The starting design was an antibody Fv set against a DUF4429 domain-containing protein from Nocardioides.

Target sequence: MARTQLVGTNGRIDFTLDGLTFRRTKSEAEARGVERLHDVRWAQIDGATVGSTSTGKPVVLVRVAAAPTDLAGRHDPHAVKLKRSMTDEATEFVALVNDEIATRRRWDEAAEA

Starting design: VH: EVQLVESGGGLVQPGRSLRLSCTASGFAFRYAFMSWVRQAPGKGLEWVAEIRSKRYGGHTEYAESVKGRFTISRDDSKSIVYLQMNSLRTEDTALYYCTRAEAILSLSLPPLFQWMDVWGKGTTVTVSS VL: DIQMTQSPSSVSASVGDRVTITCRASQSVDEGLNWYQQKPGKAPKLLIYAASDLQSGVPSRFSGSGSGTDFTLTISSLQPEDFASYFCQQTYSYPWTFGGGTKVEME

The two are predicted to dock like this:
């Protein structure tokens, strides 16, 4: 059974009912003294894109409509770096995320009308 | 803030019917998967039924022990999940919990894993002559 | 149906002890295994999901490991509030099934 997870070199993203869960590798979390898990609810997510590193490795970038912090930038915990071979997986994952956001906007607007 | 409140439990005779309700608040109910889990006095936990959100197909699933007798349903406008229990038996006696499930999902694949991250306090059903 | 065998059925322990509870599935459930804590008269509370992921707000002394058929819940240093019953649950294949529970009680 295929999982709706995107496993990268510095962490992973899980596509869940409530939103996206960003998980850092154990070594990354320990080195920085930060939480291993970070949850972002669907209502907080503005979109996702595929970027790349200077060496051409894919990066999934999730834009978070956070309150007044500047953490929604491309250098924050909402980015996951991937192996070069995972470009197709990154593209598919980003498409799923953006489709879910658009679908929920339509359903929320219909429910509020 | 996130709450599930069950109601509708009571004492009924075998063969009769009862409808449980679970009122949800503090989250986007229309996207949630909801389940009923029961616990007989002094016993372990038994999953009873699940209803998925309409966004993900709206499908229902049942434990074999209740299939054909129990029906789970939802009203997204009221944020209520129901359990209609028909042809009740003494072995249905239990505390019934309403639960919200979180899951790892795919739009083109069935859910991989689920976990019940919110539980109500339960409502007691006693089936006795 | 996937049967979940949980052991031991009870354990007597003291504050500060390391406690390990095991759960075995009758067939592979991959990482689709959750752990719940239940105190007398209360609803269950999620501790661990997807075999090893700690639920938000759960103390780091709780950890889960395993995949496939063999799983463990570990409490690294038992606290007074940890005396409770613990249940594993698989959510890999319907029907969802729970283990029989492990009661952790004061020695």
């Amino acid at each position: 059974m295929a999982r709706t997870q995107l496993v990268g070199t510095n962490g992973r993203i899980d596509f869940t009912l409530d939103g996206l869960t960003f998980r850092r590798t154990k070594s990354e979390a320990e080195a920085r003294g930060v939480e291993r898990l970070h949850d972002v609810r669907w209502a907080q997510i503005d979109g996702a894109t595929v970027g790349s590193t200077s060496t051409g490795k894919p990066v999934v970038l999730v834009r978070v409509a956070a309150a007044p912090t500047d953490l929604a930038g491309r250098h924050d915990p909402h980015a996951v770096k991937l192996k070069r071979s995972m470009t197709d997986e990154a593209t598919e994952f980003v498409a799923l995320v953006n489709d879910e956001i658009a679908t929920r906007r339509r359903w929320d607007e219909a429910a509020e009308a | 803030e996130v709450q599930l409140v069950e109601s509708g439990g009571g004492l009924v005779q075998p063969g009769r019917s009862l409808r449980l309700s679970c009122t949800a608040s503090g989250f986007a109910f229309r996207y949630a998967f909801m389940s009923w889990v029961r616990q007989a006095p002094g016993k372990g936990l038994e999953w009873v039924a699940e209803i998925r959100s309409k966004r993900y197909g709206g499908h229902t699933e049942y434990a074999e022990s209740v299939k054909g007798r129990f029906t789970i349903s939802r009203d997204d406008s009221k944020s209520i999940v129901y359990l209609q229990m028909n042809s009740l038996r003494t072995e249905d006696t239990a505390l019934y919990y309403c639960t919200r499930a979180e899951a790892i999902l795919s739009l083109s694949l069935p859910p991989l894993f689920q976990w019940m991250d919110v539980w109500g306090k339960g409502t007691t059903v006693t089936v006795s002559s | 149906d996937i049967q979940m065998t949980q052991s031991p059925s009870s354990v007597s322990a003291s504050v500060g002890d390391r406690v390990t509870i095991t759960c075995r599935a009758s067939q592979s459930v991959d990482e689709g295994l959750n752990w719940y804590q239940q105190k007398p008269g209360k609803a269950p509370k999620l501790l661990i999901y997807a075999a090893s992921d700690l639920q938000s707000g759960v103390p780091s002394r709780f950890s889960g490991s395993g995949s496939g058929t063999d799983f463990t819940l570990t409490i690294s240093s038992l606290q007074p509030e940890d005396f409770a019953s613990y249940f594993c649950q698989q959510t890999y294949s319907y029907p969802w099934t729970f283990g029989g529970g492990t009661k952790v009680e004061m020695e």

All structures and binding outcomes described here were computed, not measured. Residues are numbered sequentially along each chain; binder residues are marked heavy or light, and the rest belong to the target.

CDR-H3 lay along target residues D14 to D18, with heavy A103 and heavy L105 pairing backbone to backbone with L17 and F15. The other two heavy loops met a helix bearing E100, R104, W107 and D108, while light-chain carboxylates formed salt bridges with R3, R12 and R23.

The first variant, heavy E102N, had far higher predicted affinity than the start. The glutamate had hydrogen-bonded to T16 and the backbone of L17 and D18, but its charge sat close to the D18 carboxylate. Asparagine kept the backbone bonds and added one to D18 itself, probably turning a repulsion into an attraction. This variant became the current lead.

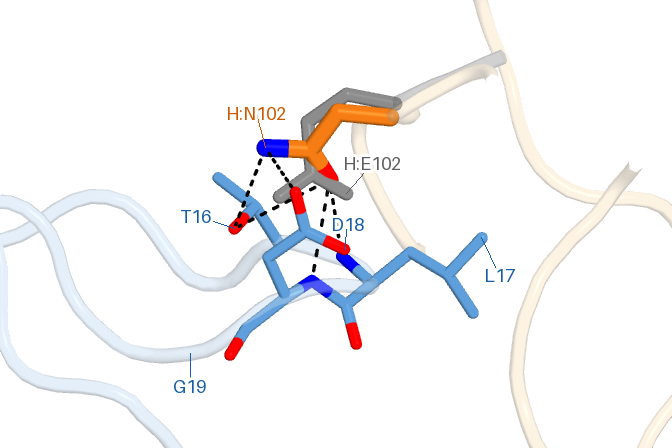
Heavy E102N beside T16, L17 and D18, with the old side chain gray, the new one orange and target residues blue. The close-ups each come from a single predicted structure, whose polar contacts are dashed; the description keeps to bonds found in a majority of the models.

With heavy Y56I and light D53E, the modelled complex was looser than with the current lead. The tyrosine had rested on L17 and hydrogen-bonded to E100, whereas isoleucine found no lasting partner. The longer light-chain acid kept its salt bridge to R12 but exchanged R3 for R23. Either change could have been responsible, and neither was kept.

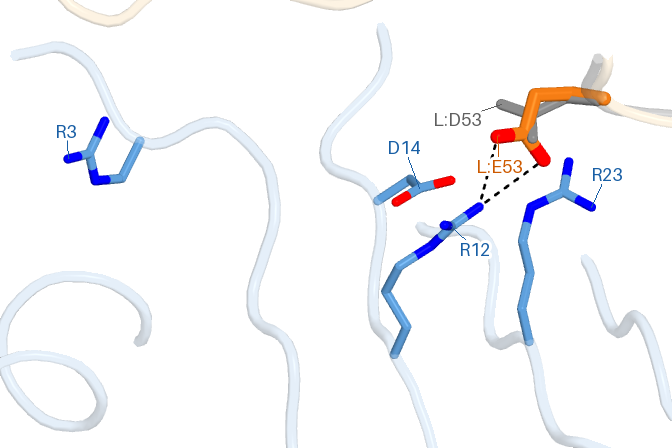
Light D53E among target R3, R12, D14 and R23.

Adding heavy Y56F/N102D was predicted to weaken binding greatly. Phenylalanine still touched L17 but lacked the hydroxyl that had bonded to E100. Aspartate, almost the same shape as asparagine, preserved the backbone hydrogen bonds while returning a negative charge to the vicinity of D18. The first trial made that repulsion a likely contributor.

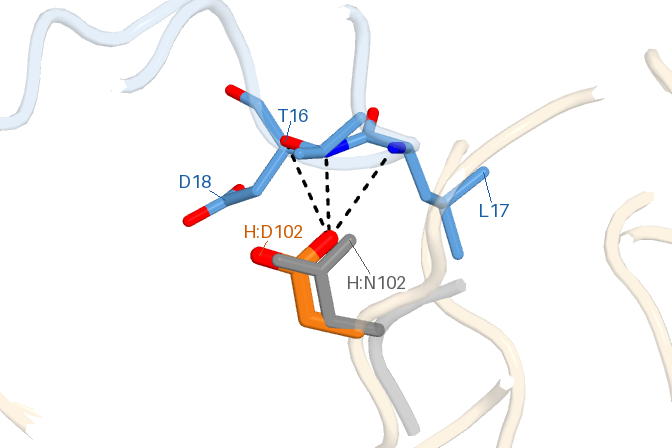
Heavy N102D beside target T16, L17 and D18.

Variant heavy F33G/Y56F fell far below the current lead in computed affinity. Both original rings had lain against L17, and glycine would remove part of that nonpolar cover. The variant could not be placed reliably on the target, however, so its contacts offered no explanation.

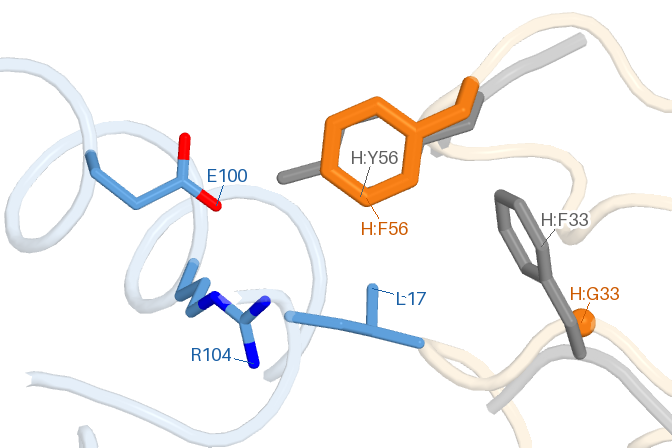
Heavy F33G/Y56F with target L17, E100 and R104.

The complex bearing heavy R30M/Y56K was predicted to be about as tight as that of the current lead. Methionine traded the arginine's salt bridge with D108 for nonpolar contact with W107 and A111. Lysine reached L17 as the tyrosine had, but made no bond to E100. Gains and losses may have cancelled, and the pair was not retained.

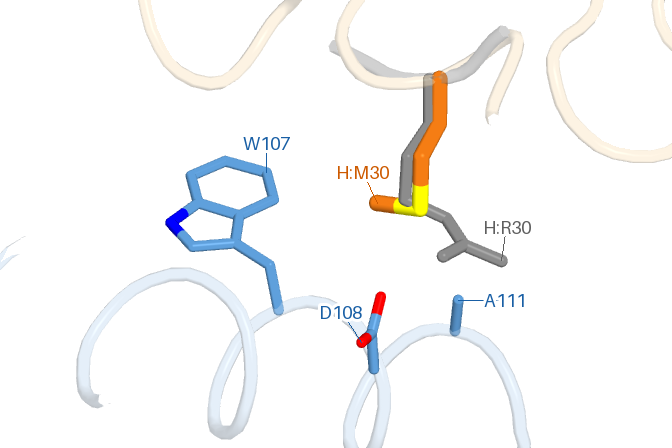
Heavy R30M near target W107, D108 and A111.

Introducing heavy K54P/N102E was expected to make binding much weaker. Proline lay against W107, as lysine had. Glutamate again brought like charges together at D18, and two light-chain hydrogen bonds to R23 disappeared. Reversing the first change plausibly explained much of the loss, although a cost from proline could not be excluded.

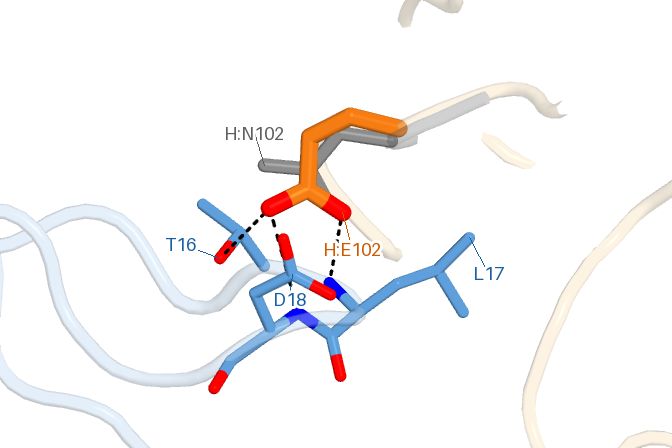
Heavy N102E beside target T16, L17 and D18.

Variant heavy Y31G had lower predicted affinity than the current lead. The tyrosine had spread across R104, W107 and D108, hydrogen-bonding to the R104 backbone and to D108. Glycine only grazed the target, and its neighbors shifted too: heavy R30 lost its salt bridge to D108, and heavy K54 left W107. The ring appeared to anchor this side of the interface.

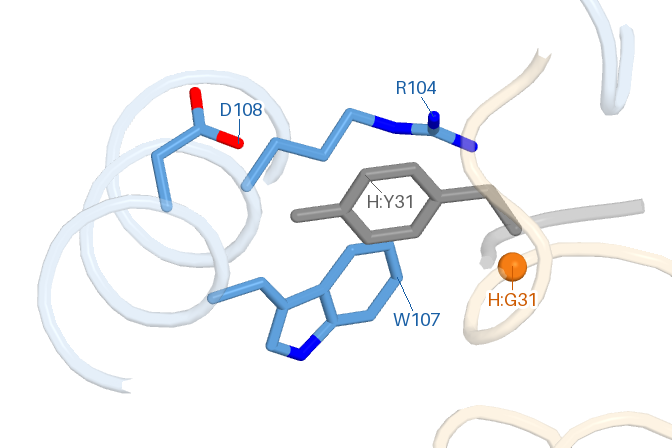
Heavy Y31G against target R104, W107 and D108.

With heavy L107P and light L54Y, the computed complex was tighter. Proline preserved the leucine's contact with L96 and may have stiffened CDR-H3. On the light chain, tyrosine kept the backbone hydrogen bond to R23 and extended to L37, adding nonpolar contact. Their separate contributions were unresolved, and both entered the current lead.

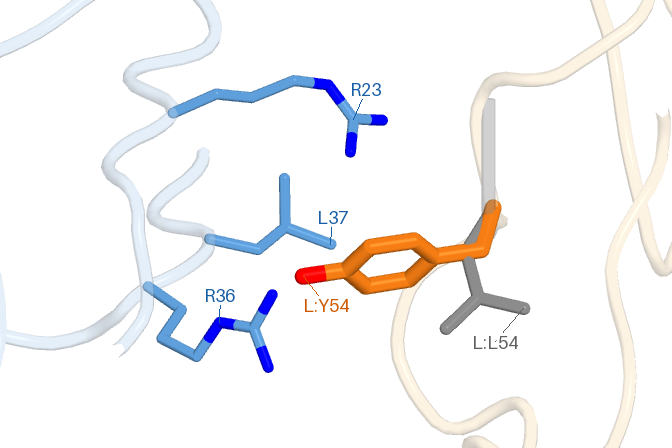
Light L54Y with target R23, R36 and L37.

Adding heavy K54L made little difference to predicted binding. Leucine and lysine both leaned on W107, suggesting that a stretch of hydrocarbon served against the indole whether or not it ended in a charge. The lysine stayed.

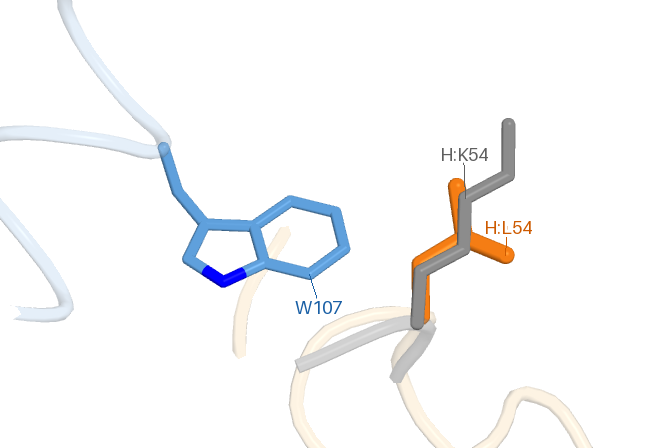
Heavy K54L next to target W107.

Variant heavy I104L/P110T exceeded the current lead in modelled affinity. Isoleucine had only brushed T4 and F15, while leucine, which branches farther from the backbone, settled against R3 and D14. Neither proline nor threonine made a persistent target contact.

The surrounding loop also adjusted. The backbones of heavy L105 and heavy S106 gained hydrogen bonds to T4, and heavy L109 met F15, while heavy L105 released L17 and heavy P107 released L96. A better-fitting leucine, a backbone freed from proline, or both could have reseated the loop. Both changes were carried forward.

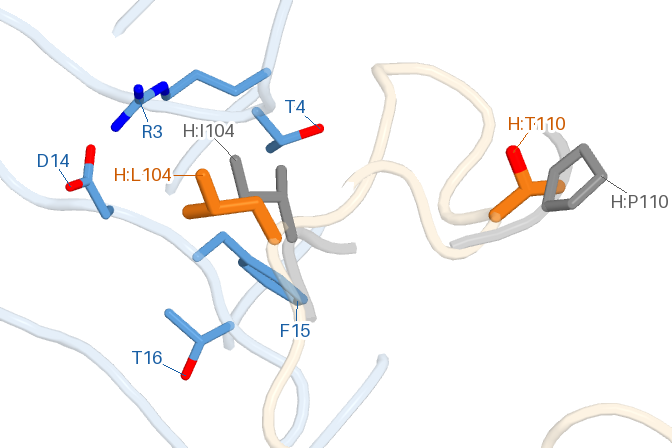
Heavy I104L/P110T with target R3, T4, D14 and F15.

The complex carrying heavy N102W and light D30W was predicted to be far looser. In the current lead, the asparagine bonded to T16 and the backbone of L17 and D18. Tryptophan covered L17 and D18 without replacing those bonds, and heavy R100 lost its salt bridge to D18. The light-chain tryptophan gave up the aspartate's hydrogen bond to the M1 backbone and found nothing stable in return. Lost polar contacts at either site could have contributed.

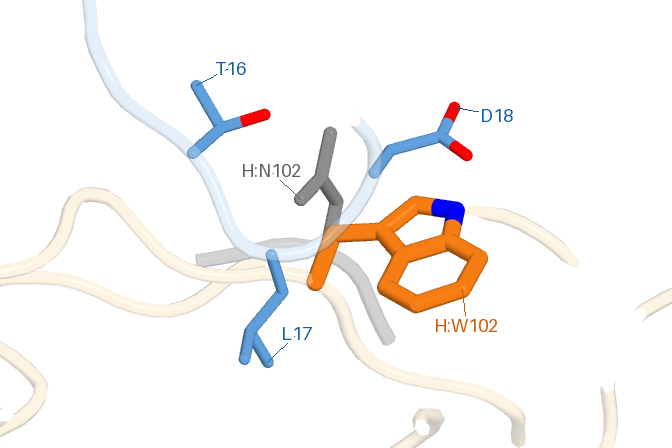
Heavy N102W beside target T16, L17 and D18.

Adding heavy N102L and light E31A was expected to weaken binding. Leucine touched D18, but its side chain could make none of the asparagine's hydrogen bonds, suggesting that similar size and no charge were not enough. Alanine also removed the light-chain salt bridge to R3, so this trial alone could not apportion the loss.

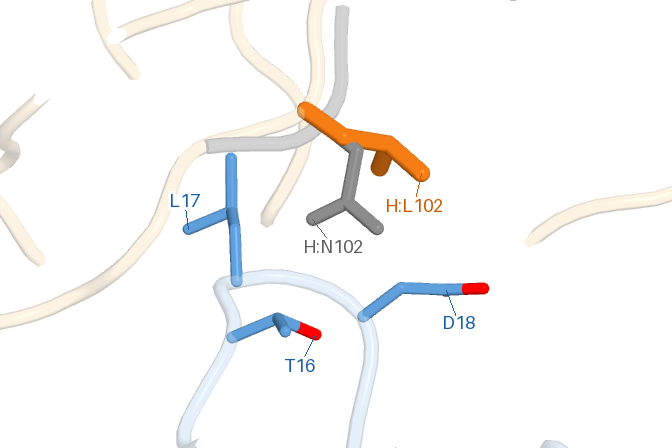
Heavy N102L beside target T16, L17 and D18.

Variant light Y54W resembled the current lead in predicted affinity. The backbone bond to R23 persisted, while the larger ring lay on R36 instead of L37. One contact apparently substituted for the other, and the tyrosine was retained.

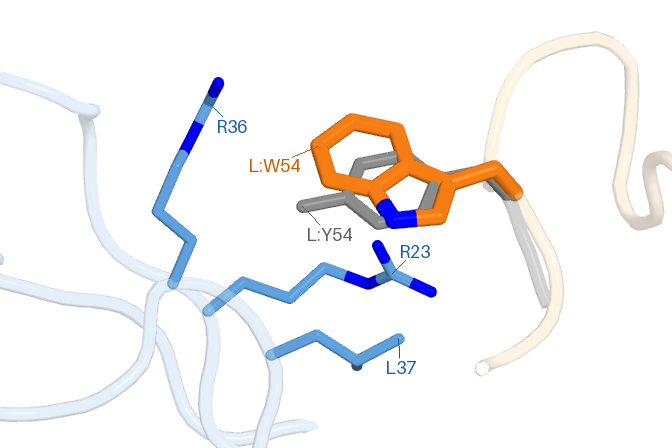
Light Y54W with target R23, R36 and L37.

With heavy Y31R, the modelled complex was looser. Arginine formed a salt bridge to D108, but it placed a positive charge near R104 and surrendered the tyrosine's broad contact with the helix. As with glycine, the loss of the ring's fit seemed to matter, and a new ion pair did not make up for it.

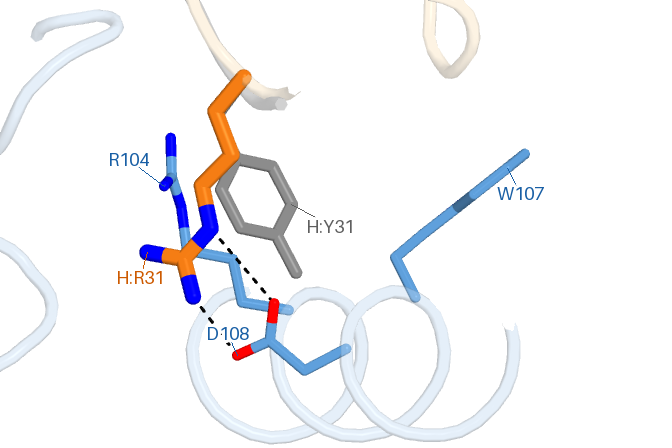
Heavy Y31R against target R104, W107 and D108.

Adding light E31L left computed binding about the same, and the change was not adopted. Leucine lost the salt bridge to R3 and had no steady partner, while heavy F113 gained contact with M1. The bridge thus seemed dispensable, which pointed toward heavy N102L as the costlier half of its earlier pairing with light E31A.

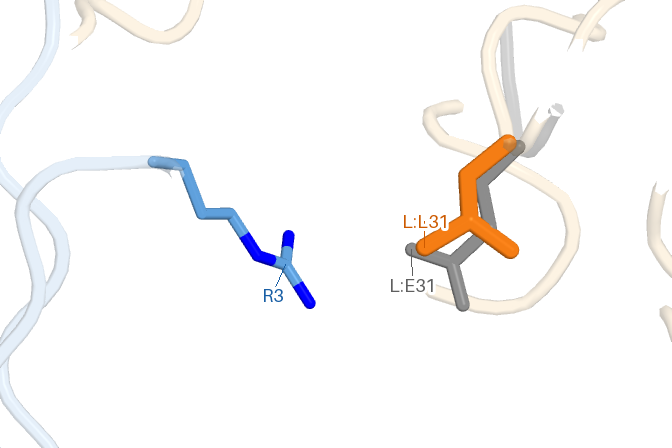
Light E31L near target R3.

The best design overall combined heavy E102N/I104L/L107P/P110T with light L54Y. It had a confidently modelled interface and was predicted to bind far more tightly than the start.

Final design: VH: EVQLVESGGGLVQPGRSLRLSCTASGFAFRYAFMSWVRQAPGKGLEWVAEIRSKRYGGHTEYAESVKGRFTISRDDSKSIVYLQMNSLRTEDTALYYCTRANALLSPSLTPLFQWMDVWGKGTTVTVSS VL: DIQMTQSPSSVSASVGDRVTITCRASQSVDEGLNWYQQKPGKAPKLLIYAASDYQSGVPSRFSGSGSGTDFTLTISSLQPEDFASYFCQQTYSYPWTFGGGTKVEME

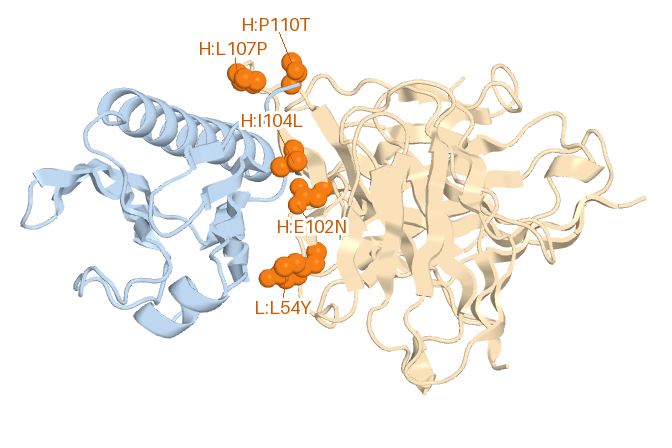
The final complex, with the target pale blue, the binder pale orange and side chains that differ from the start as orange spheres.

Taken together, the predictions favored a binder whose CDR-H3 backbone paired with target T4 and L17, with a small, neutral hydrogen-bonding side chain at heavy 102 facing T16 to D18. Asparagine served best there; variants with an acid or a hydrophobic residue all fared worse, although most carried a second change. On the helix, the predictions favored tyrosine at heavy 31 over either glycine or arginine. The rings of heavy F33 and heavy Y56 against L17 seemed prudent to keep, though neither was changed alone.

Leucine at heavy 104 with threonine at heavy 110 was favored as a pair, as was proline at heavy 107 with an aromatic residue at light 54. Heavy 54 and light 31 each tolerated leucine in place of a charged residue. The features to avoid, by these predictions, were added negative charge beside D18, added positive charge beside R104, and the loss of hydrogen bonds at heavy 102 or of the ring at heavy 31.